Designing a minibinder against a bacterial DUF2249 protein

A proline on a helix of the target, a bacterial DUF2249 domain-containing protein, lies at the centre of this site, with histidines and a tyrosine nearby. A 63-residue minibinder starts with its second and third helices laid against it. Every structure and binding outcome here comes from a computer model, and none has been measured in the laboratory.

Target: MIKPRQEEEWDMSEQTASSTQNEIDVRQLIPIKRHEKIFQLVDALAPGASFVLVNDHDPKPLYYQLEAEHPKQFSWTYVEKGPSVWRVEIGRISKAV

Starting binder: MDFEKVKKELLELGKKYKNKSAREFFKQLIDFVFKEYPNVTSDEWDELQKYIVELYKMRGLLQ

Predicted starting complex, target first:
Amino acid sequence: MIKPRQEEEWDMSEQTASSTQNEIDVRQLIPIKRHEKIFQLVDALAPGASFVLVNDHDPKPLYYQLEAEHPKQFSWTYVEKGPSVWRVEIGRISKAV
Amino acid sequence: MDFEKVKKELLELGKKYKNKSAREFFKQLIDFVFKEYPNVTSDEWDELQKYIVELYKMRGLLQ
């Protein structure tokens, strides 16, 4: 009964430790460029996929935009709520067809 | 920053874009702030973004 350490660690680490591949940090971008980047990521989200947006202030306007344009299509979960670093996990809900 | 002046400018933009999509409404108002006030601080932005959200929430009342 041997579980590969890498498979167990990969599965648990990727989901619990917030993979760096899954985090997109926009703090390096000037604010006007952040919109373009964020919408590229949001528009590219496959159903069931998610990413963690890392920003230097509350991205609340994006929440209102997503709820208005795509009600019930995205999930929004604060992972870290400032004051200097904000992390929000944004996911695309799988469609029930 | 002169918040009274900036908020007045944002109000006028809110009126202009009140019937546009949420993406267009927020894009236009947010882009205005960073284009016209490129030195906006994080504290100043926090206050302005709250106002932009307020304008969106009340957009049906804007005249």

Each mutant is made from the incumbent, the best design so far, and compared with it. Substituted residues are always the binder's, and the residues they touch are the target's.

1. What happens with Ala22→Arg and Phe34→Ile, when the alanine rests against Gln65 and Glu69 and the phenylalanine against Pro31? The pair is expected to reduce affinity sharply. The mutant cannot be placed reliably on the target, so there are no contacts to explain why.

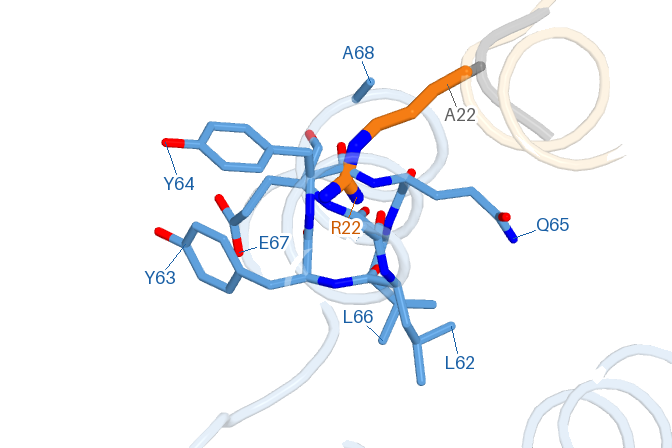
Ala22→Arg, overlaid on the earlier pose near target Tyr64, Gln65 and Ala68, with the old side chain gray, the new one orange and target residues blue. Only one of the repeated predictions is pictured each time, with dashes for its possible hydrogen bonds; some don't hold up in repeat predictions, and the text doesn't count them.

2. What if Ala22→Arg comes instead with Gln49→Asn, shortening a side chain that lies on the central Pro61? Predicted affinity falls, again without a trustworthy pose. Arginine may be too bulky for the alanine's place, though it is never tested alone.

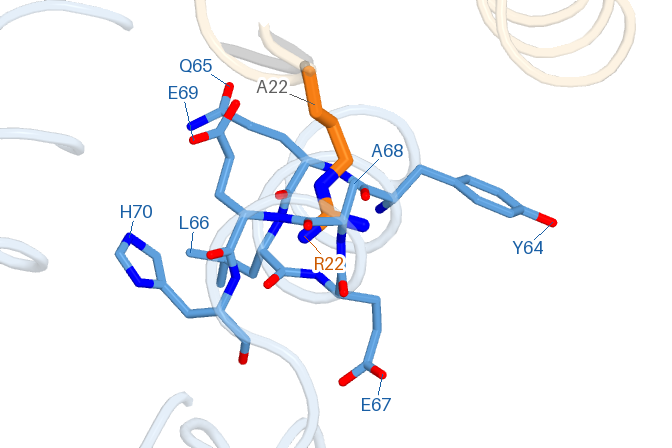
Ala22→Arg, overlaid on the earlier pose near target Gln65, Ala68 and Glu69.

3. How about Ala22→Leu at that same spot, with Lys27→Tyr, where the lysine only grazes His35? These substitutions are expected to reduce affinity. The pose is too uncertain to supply a reason, and the starting design remains the incumbent.

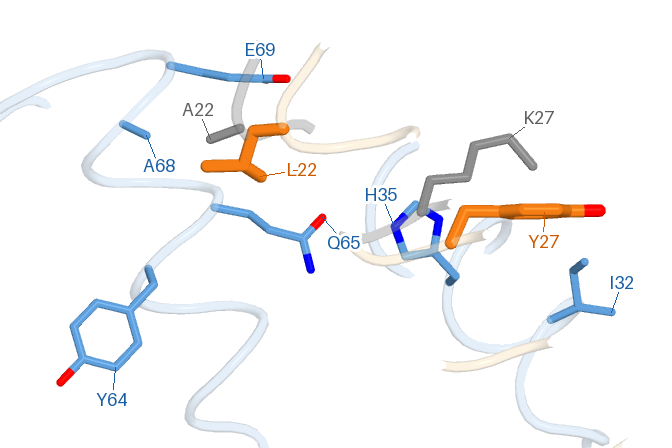
Ala22→Leu and Lys27→Tyr, with target Ile32, His35, Gln65 and Glu69.

4. Binder Ile30 sits against His35 and Pro61, while binder Asp46 has no lasting partner. What do Ile30→Tyr and Asp46→Tyr do? Together they are expected to enhance affinity greatly, and both are carried forward. Tyr30 lies against His35 and hydrogen-bonds to Gln65, while Tyr46 covers His57 and Pro61. The binder shifts, bringing its Phe34 onto Ile32 and His35 and costing its Arg23 a salt bridge to target Asp43. The added ring packing probably outweighs that loss, but neither tyrosine can be credited alone.

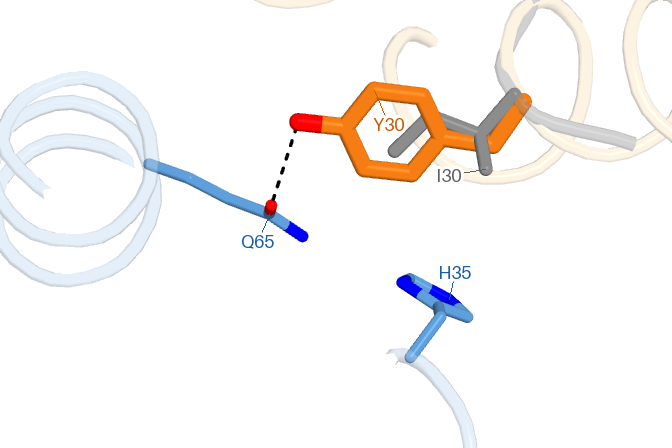
Ile30→Tyr beside target His35 and Gln65, with the old binder overlaid on the new pose.

5. What follows from Tyr46→Phe, removing the hydroxyl from the ring on His57 and Pro61, and Lys50→Arg, where the lysine just brushes Pro61? Expected affinity is essentially unchanged, so the incumbent stays. Both new residues keep the old contacts, suggesting that the ring does most of the work at position 46 in this design.

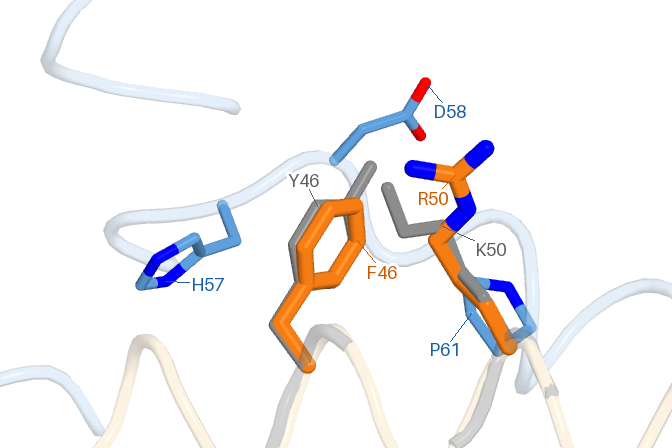
Tyr46→Phe and Lys50→Arg, with target His57, Asp58 and Pro61.

6. Binder Thr41, in a loop, skims Pro31, and binder Gly60 makes no regular contact. Do Thr41→Ser and Gly60→Glu matter? The prediction hardly moves, and neither is kept. Serine still skims Pro31 and glutamate finds no partner, so both positions seem peripheral.

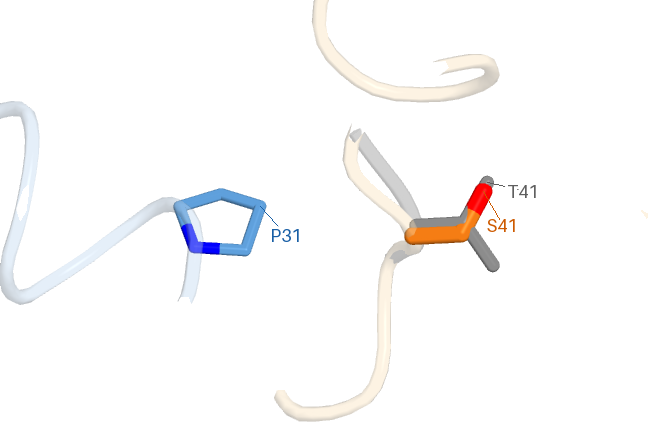
Thr41→Ser beside target Pro31.

7. What of Asp43→Leu and Lys57→Glu, given that the aspartate hydrogen-bonds to His57 and the lysine lies along Tyr64? A large reduction in affinity is expected. Leucine makes no stable contact, glutamate scarcely reaches Tyr64, and binder Ser42 loses its hydrogen bond to target Arg34. Either change could be responsible, since leucine's side chain cannot hydrogen-bond and glutamate offers a ring less hydrocarbon than lysine does.

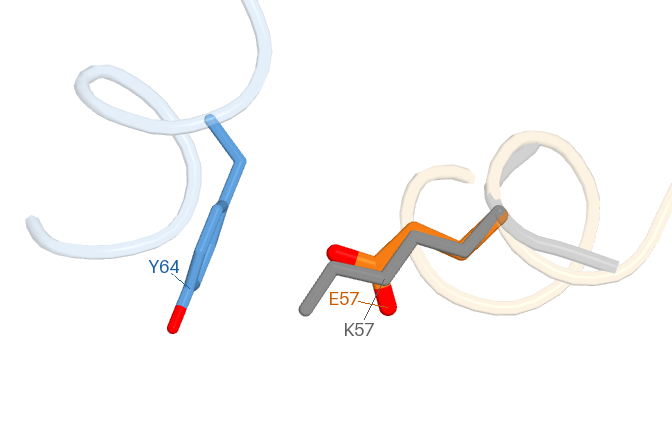
Lys57→Glu beside target Tyr64.

8. Binder Ser42 hydrogen-bonds to Arg34, Asp56 and His57, and binder Lys50 only brushes Pro61. Where do Ser42→Asn and Lys50→Trp lead? They are expected to enhance affinity, making this mutant the incumbent. Asparagine keeps the serine's partners, tryptophan spreads across Lys60, Pro61 and Tyr64, and binder Tyr46 gains a hydrogen bond to the backbone of Asp58. The broad indole plausibly fills unused surface, although its contribution is not separated from the asparagine's.

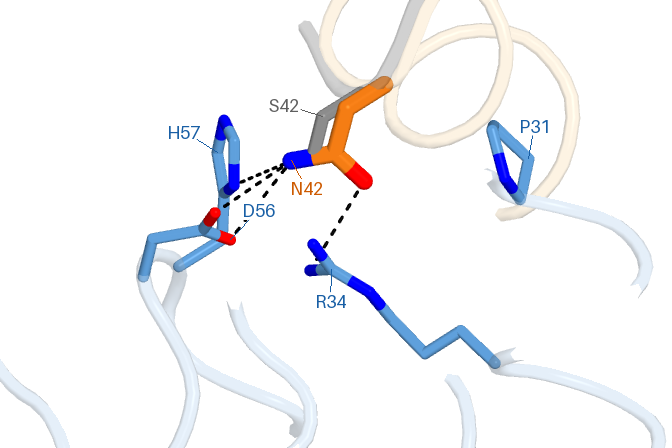
Ser42→Asn among target Pro31, Arg34, Asp56 and His57.

9. How do Asn42→His and Trp50→Gln fare at those same two patches, the polar cluster and the surface around Pro61? Predicted affinity drops steeply. Histidine keeps a bond to Arg34 but leaves Asp56 and His57 for Ile30, Pro31 and the backbone of Leu29. Glutamine hardly meets Pro61, and binder Tyr46 loses its bond to Asp58. Both patches appear less well matched.

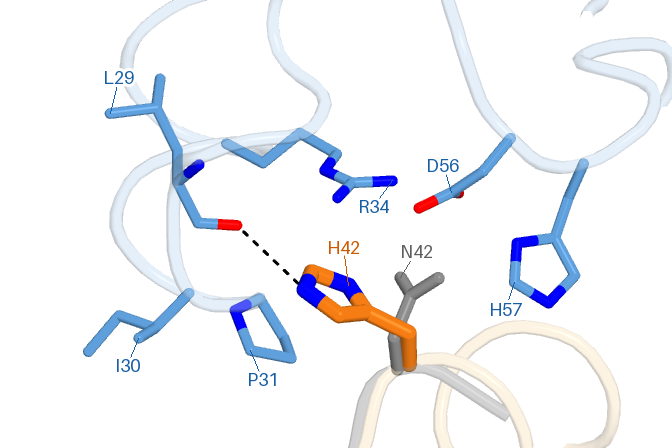
Asn42→His among target Leu29, Ile30, Pro31, Arg34, Asp56 and His57.

10. What about Phe3→Val, away from the interface in the first helix, with Trp50→Phe, changing the ring that spans Lys60, Pro61 and Tyr64? This is expected to reduce affinity greatly. Phe50 reaches only Pro61, and binder Tyr46 lets go of Asp58. The smaller ring probably covers too little, though Val3, still off the target, might also disturb the binder's fold.

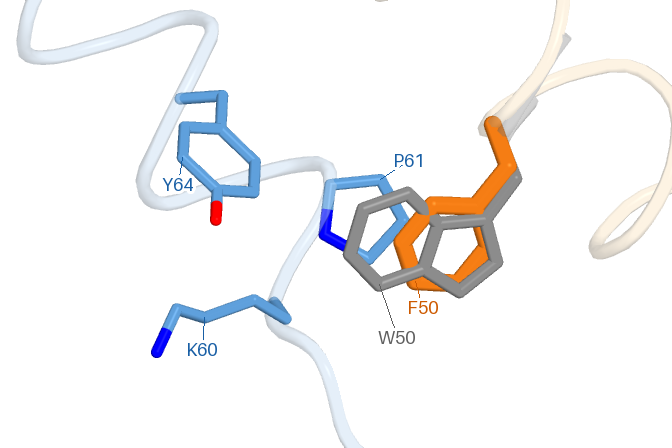
Trp50→Phe, with target Lys60, Pro61 and Tyr64.

11. Suppose Asn42→Ser restores the original residue by Arg34, Asp56 and His57, while Trp50→Met puts a flexible chain over Pro61. What then? Affinity is expected to decline. Serine now bonds only to Arg34, methionine touches only Pro61, and binder Tyr46 again loses Asp58. Since serine reached the whole polar cluster earlier, its contacts seem to depend on the rest of the interface.

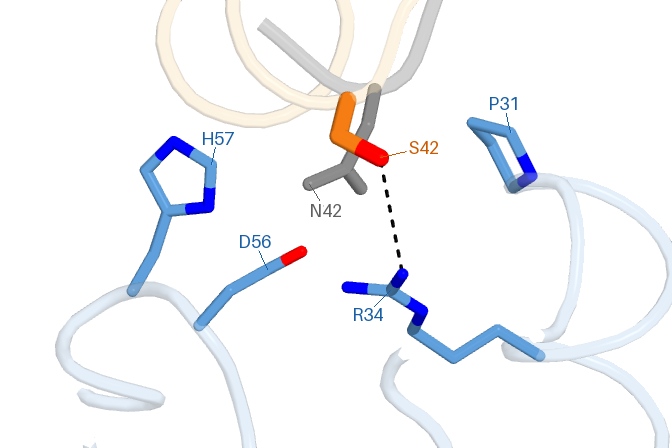
Asn42→Ser among target Pro31, Arg34, Asp56 and His57.

12. Binder Phe34 nestles against Pro31, Ile32 and His35, and binder Lys57 against Tyr64. What comes of Phe34→Arg and Lys57→Val? The model expects reduced affinity. The arginine touches Ile32 and hydrogen-bonds to His35 but abandons Pro31, while valine falls short of Tyr64. Binder Trp45 picks up Ile32 and His35, and binder Tyr30 loses its bond to Gln65. The new contacts apparently fail to repay the lost ones.

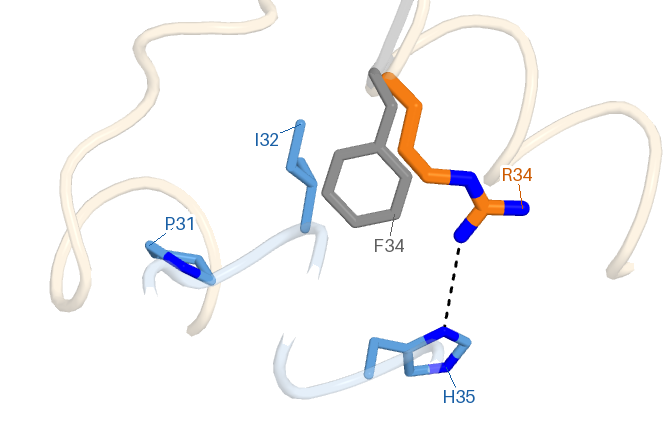
Phe34→Arg, with target Pro31, Ile32 and His35.

13. How does the binder respond to Phe26→Ile, on Gln65, and Tyr46→Glu, where the tyrosine engages His57, Asp58 and Pro61? The expected loss of affinity is large. Isoleucine still meets Gln65, but glutamate retains only His57, and binder Ala22 and Tyr30 each give up an interaction. A likely cause is trading a ring for a negative charge near the target's acidic Asp58.

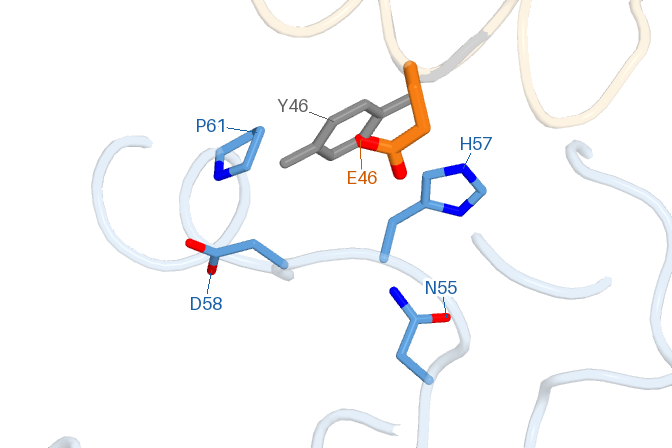
Tyr46→Glu, with target Asn55, His57, Asp58 and Pro61.

14. Binder Gln49 and Trp50 both rest on Pro61, the latter also on Lys60 and Tyr64. What do the aliphatic substitutions Gln49→Val and Trp50→Leu bring? They are expected to reduce affinity. Both still touch the proline, but leucine misses Lys60 and Tyr64, which suggests that position 50 needs breadth as well as hydrophobicity.

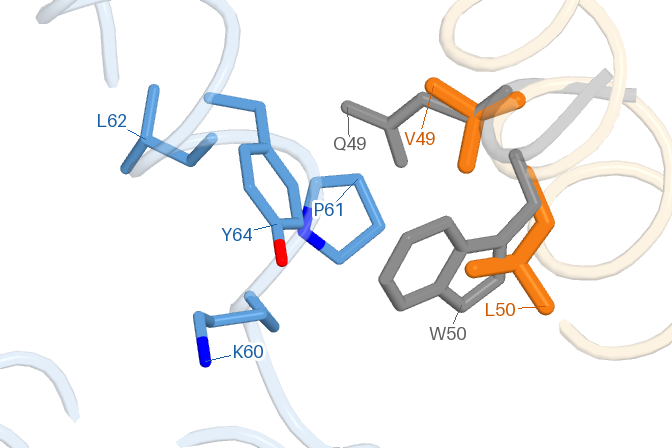
Trp50→Leu and Gln49→Val, with target Lys60, Pro61, Leu62 and Tyr64.

15. What is the effect of Ala22→Leu, now beside Ala68 and Glu69, with Tyr30→Arg, where the tyrosine links His35 and Gln65? Modelled affinity falls a long way. Leucine keeps only Ala68, and arginine hydrogen-bonds to His35 but leaves Gln65. Binder Asn42 gains a bond to the backbone of Leu29 as binder Tyr46 loses its own to Asp58. Extra bulk at 22, the missing ring at 30, or both may unsettle the fit.

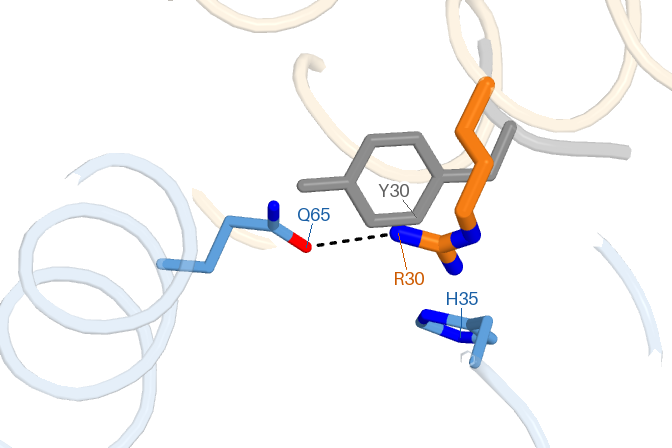
Tyr30→Arg, with target His35 and Gln65.

16. And Phe34→Met, on Pro31, Ile32 and His35, with Asp43→Glu, lengthening the side chain bonded to His57? Lower affinity is predicted. Glutamate preserves the hydrogen bond, whereas methionine holds Ile32 and His35 but loses Pro31. Arginine at this position lost the same contact, hinting that the phenyl ring fits this patch better.

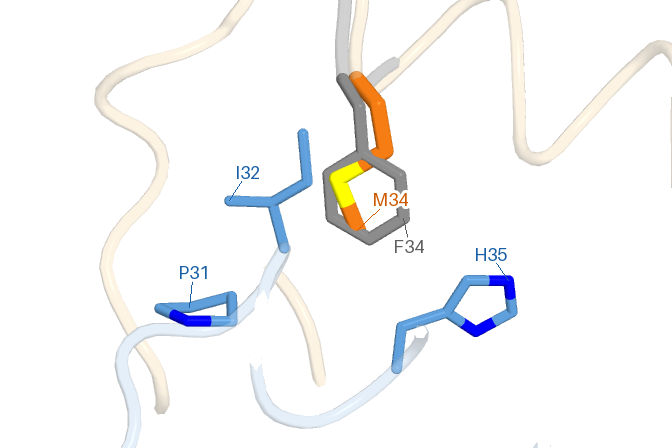
Phe34→Met, with target Pro31, Ile32 and His35.

17. What happens when Asn42→Asp places an acid among Arg34, Asp56 and His57, and Lys57→Glu replaces the lysine on Tyr64? The combination is expected to reduce affinity. Aspartate forms a salt bridge with Arg34 but sits close to the similarly charged Asp56, and glutamate only glances off Tyr64. Repulsion and lost packing probably outweigh the bridge.

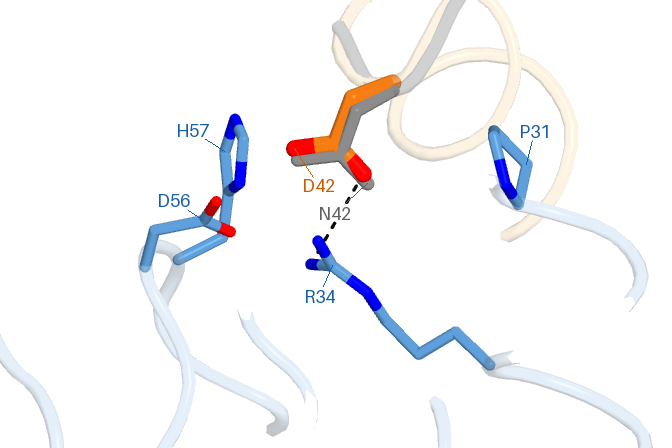
Asn42→Asp among target Pro31, Arg34, Asp56 and His57.

18. Binder Arg23 leans on Glu69, and binder Trp45 on Pro31. What do Arg23→Lys and Trp45→Met do? They are expected to enhance affinity, and both are kept. Each new residue retains its predecessor's partner, while binder Tyr30 loses touch with Gln65. The contacts do not explain the gain.

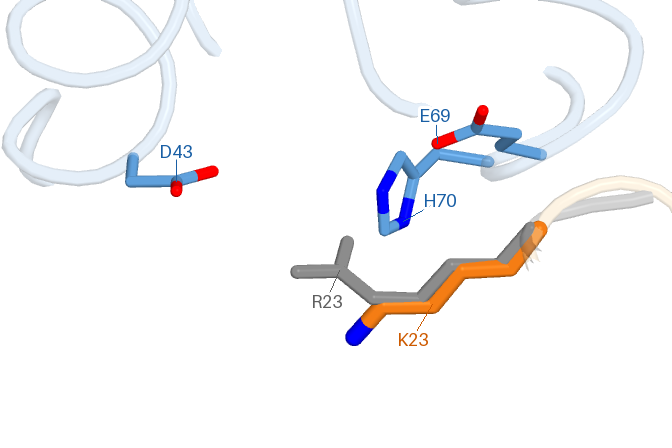
Arg23→Lys, with target Asp43, Glu69 and His70.

This last mutant is the best design overall, with a confidently modelled interface and far higher predicted affinity than the start. It carries Arg23→Lys, Ile30→Tyr, Ser42→Asn, Trp45→Met, Asp46→Tyr and Lys50→Trp.

Final binder: MDFEKVKKELLELGKKYKNKSAKEFFKQLYDFVFKEYPNVTNDEMYELQWYIVELYKMRGLLQ

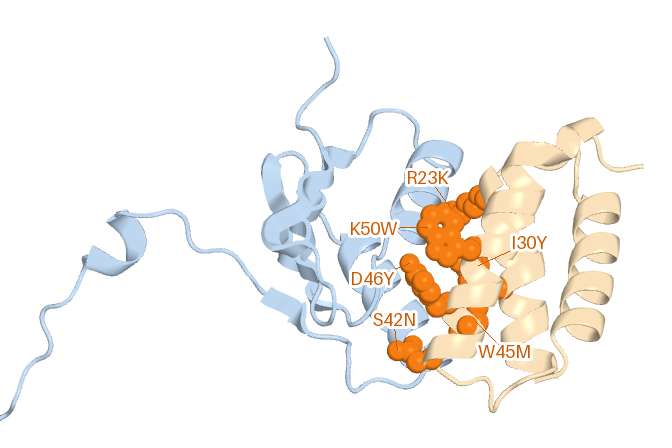
The final complex, with the target pale blue, the binder pale orange and side chains that differ from the start as orange spheres.

What, then, does this target want? The predictions favor broad aromatic cover around its Pro61: tryptophan at binder position 50, reaching Lys60 and Tyr64, and a ring at 46, where tyrosine also bonds to the backbone of Asp58. They favor further rings on the neighbouring patch, with binder Tyr30 on His35 and Phe34 across Pro31, Ile32 and His35. The polar cluster suits a neutral hydrogen-bonding residue such as asparagine at 42, between target Arg34 and Asp56, and aspartate at 43 for His57. Around these, the favored binder has a small alanine at 22, lysine at 23, methionine at 45 and a long lysine at 57 against Tyr64.

Because the substitutions come in pairs, these preferences are inferences. With that caution, the predictions argue against smaller side chains at binder position 50, bulk at 22, giving up the rings at 30, 34 or 46, and acids at 42, 46 or 57.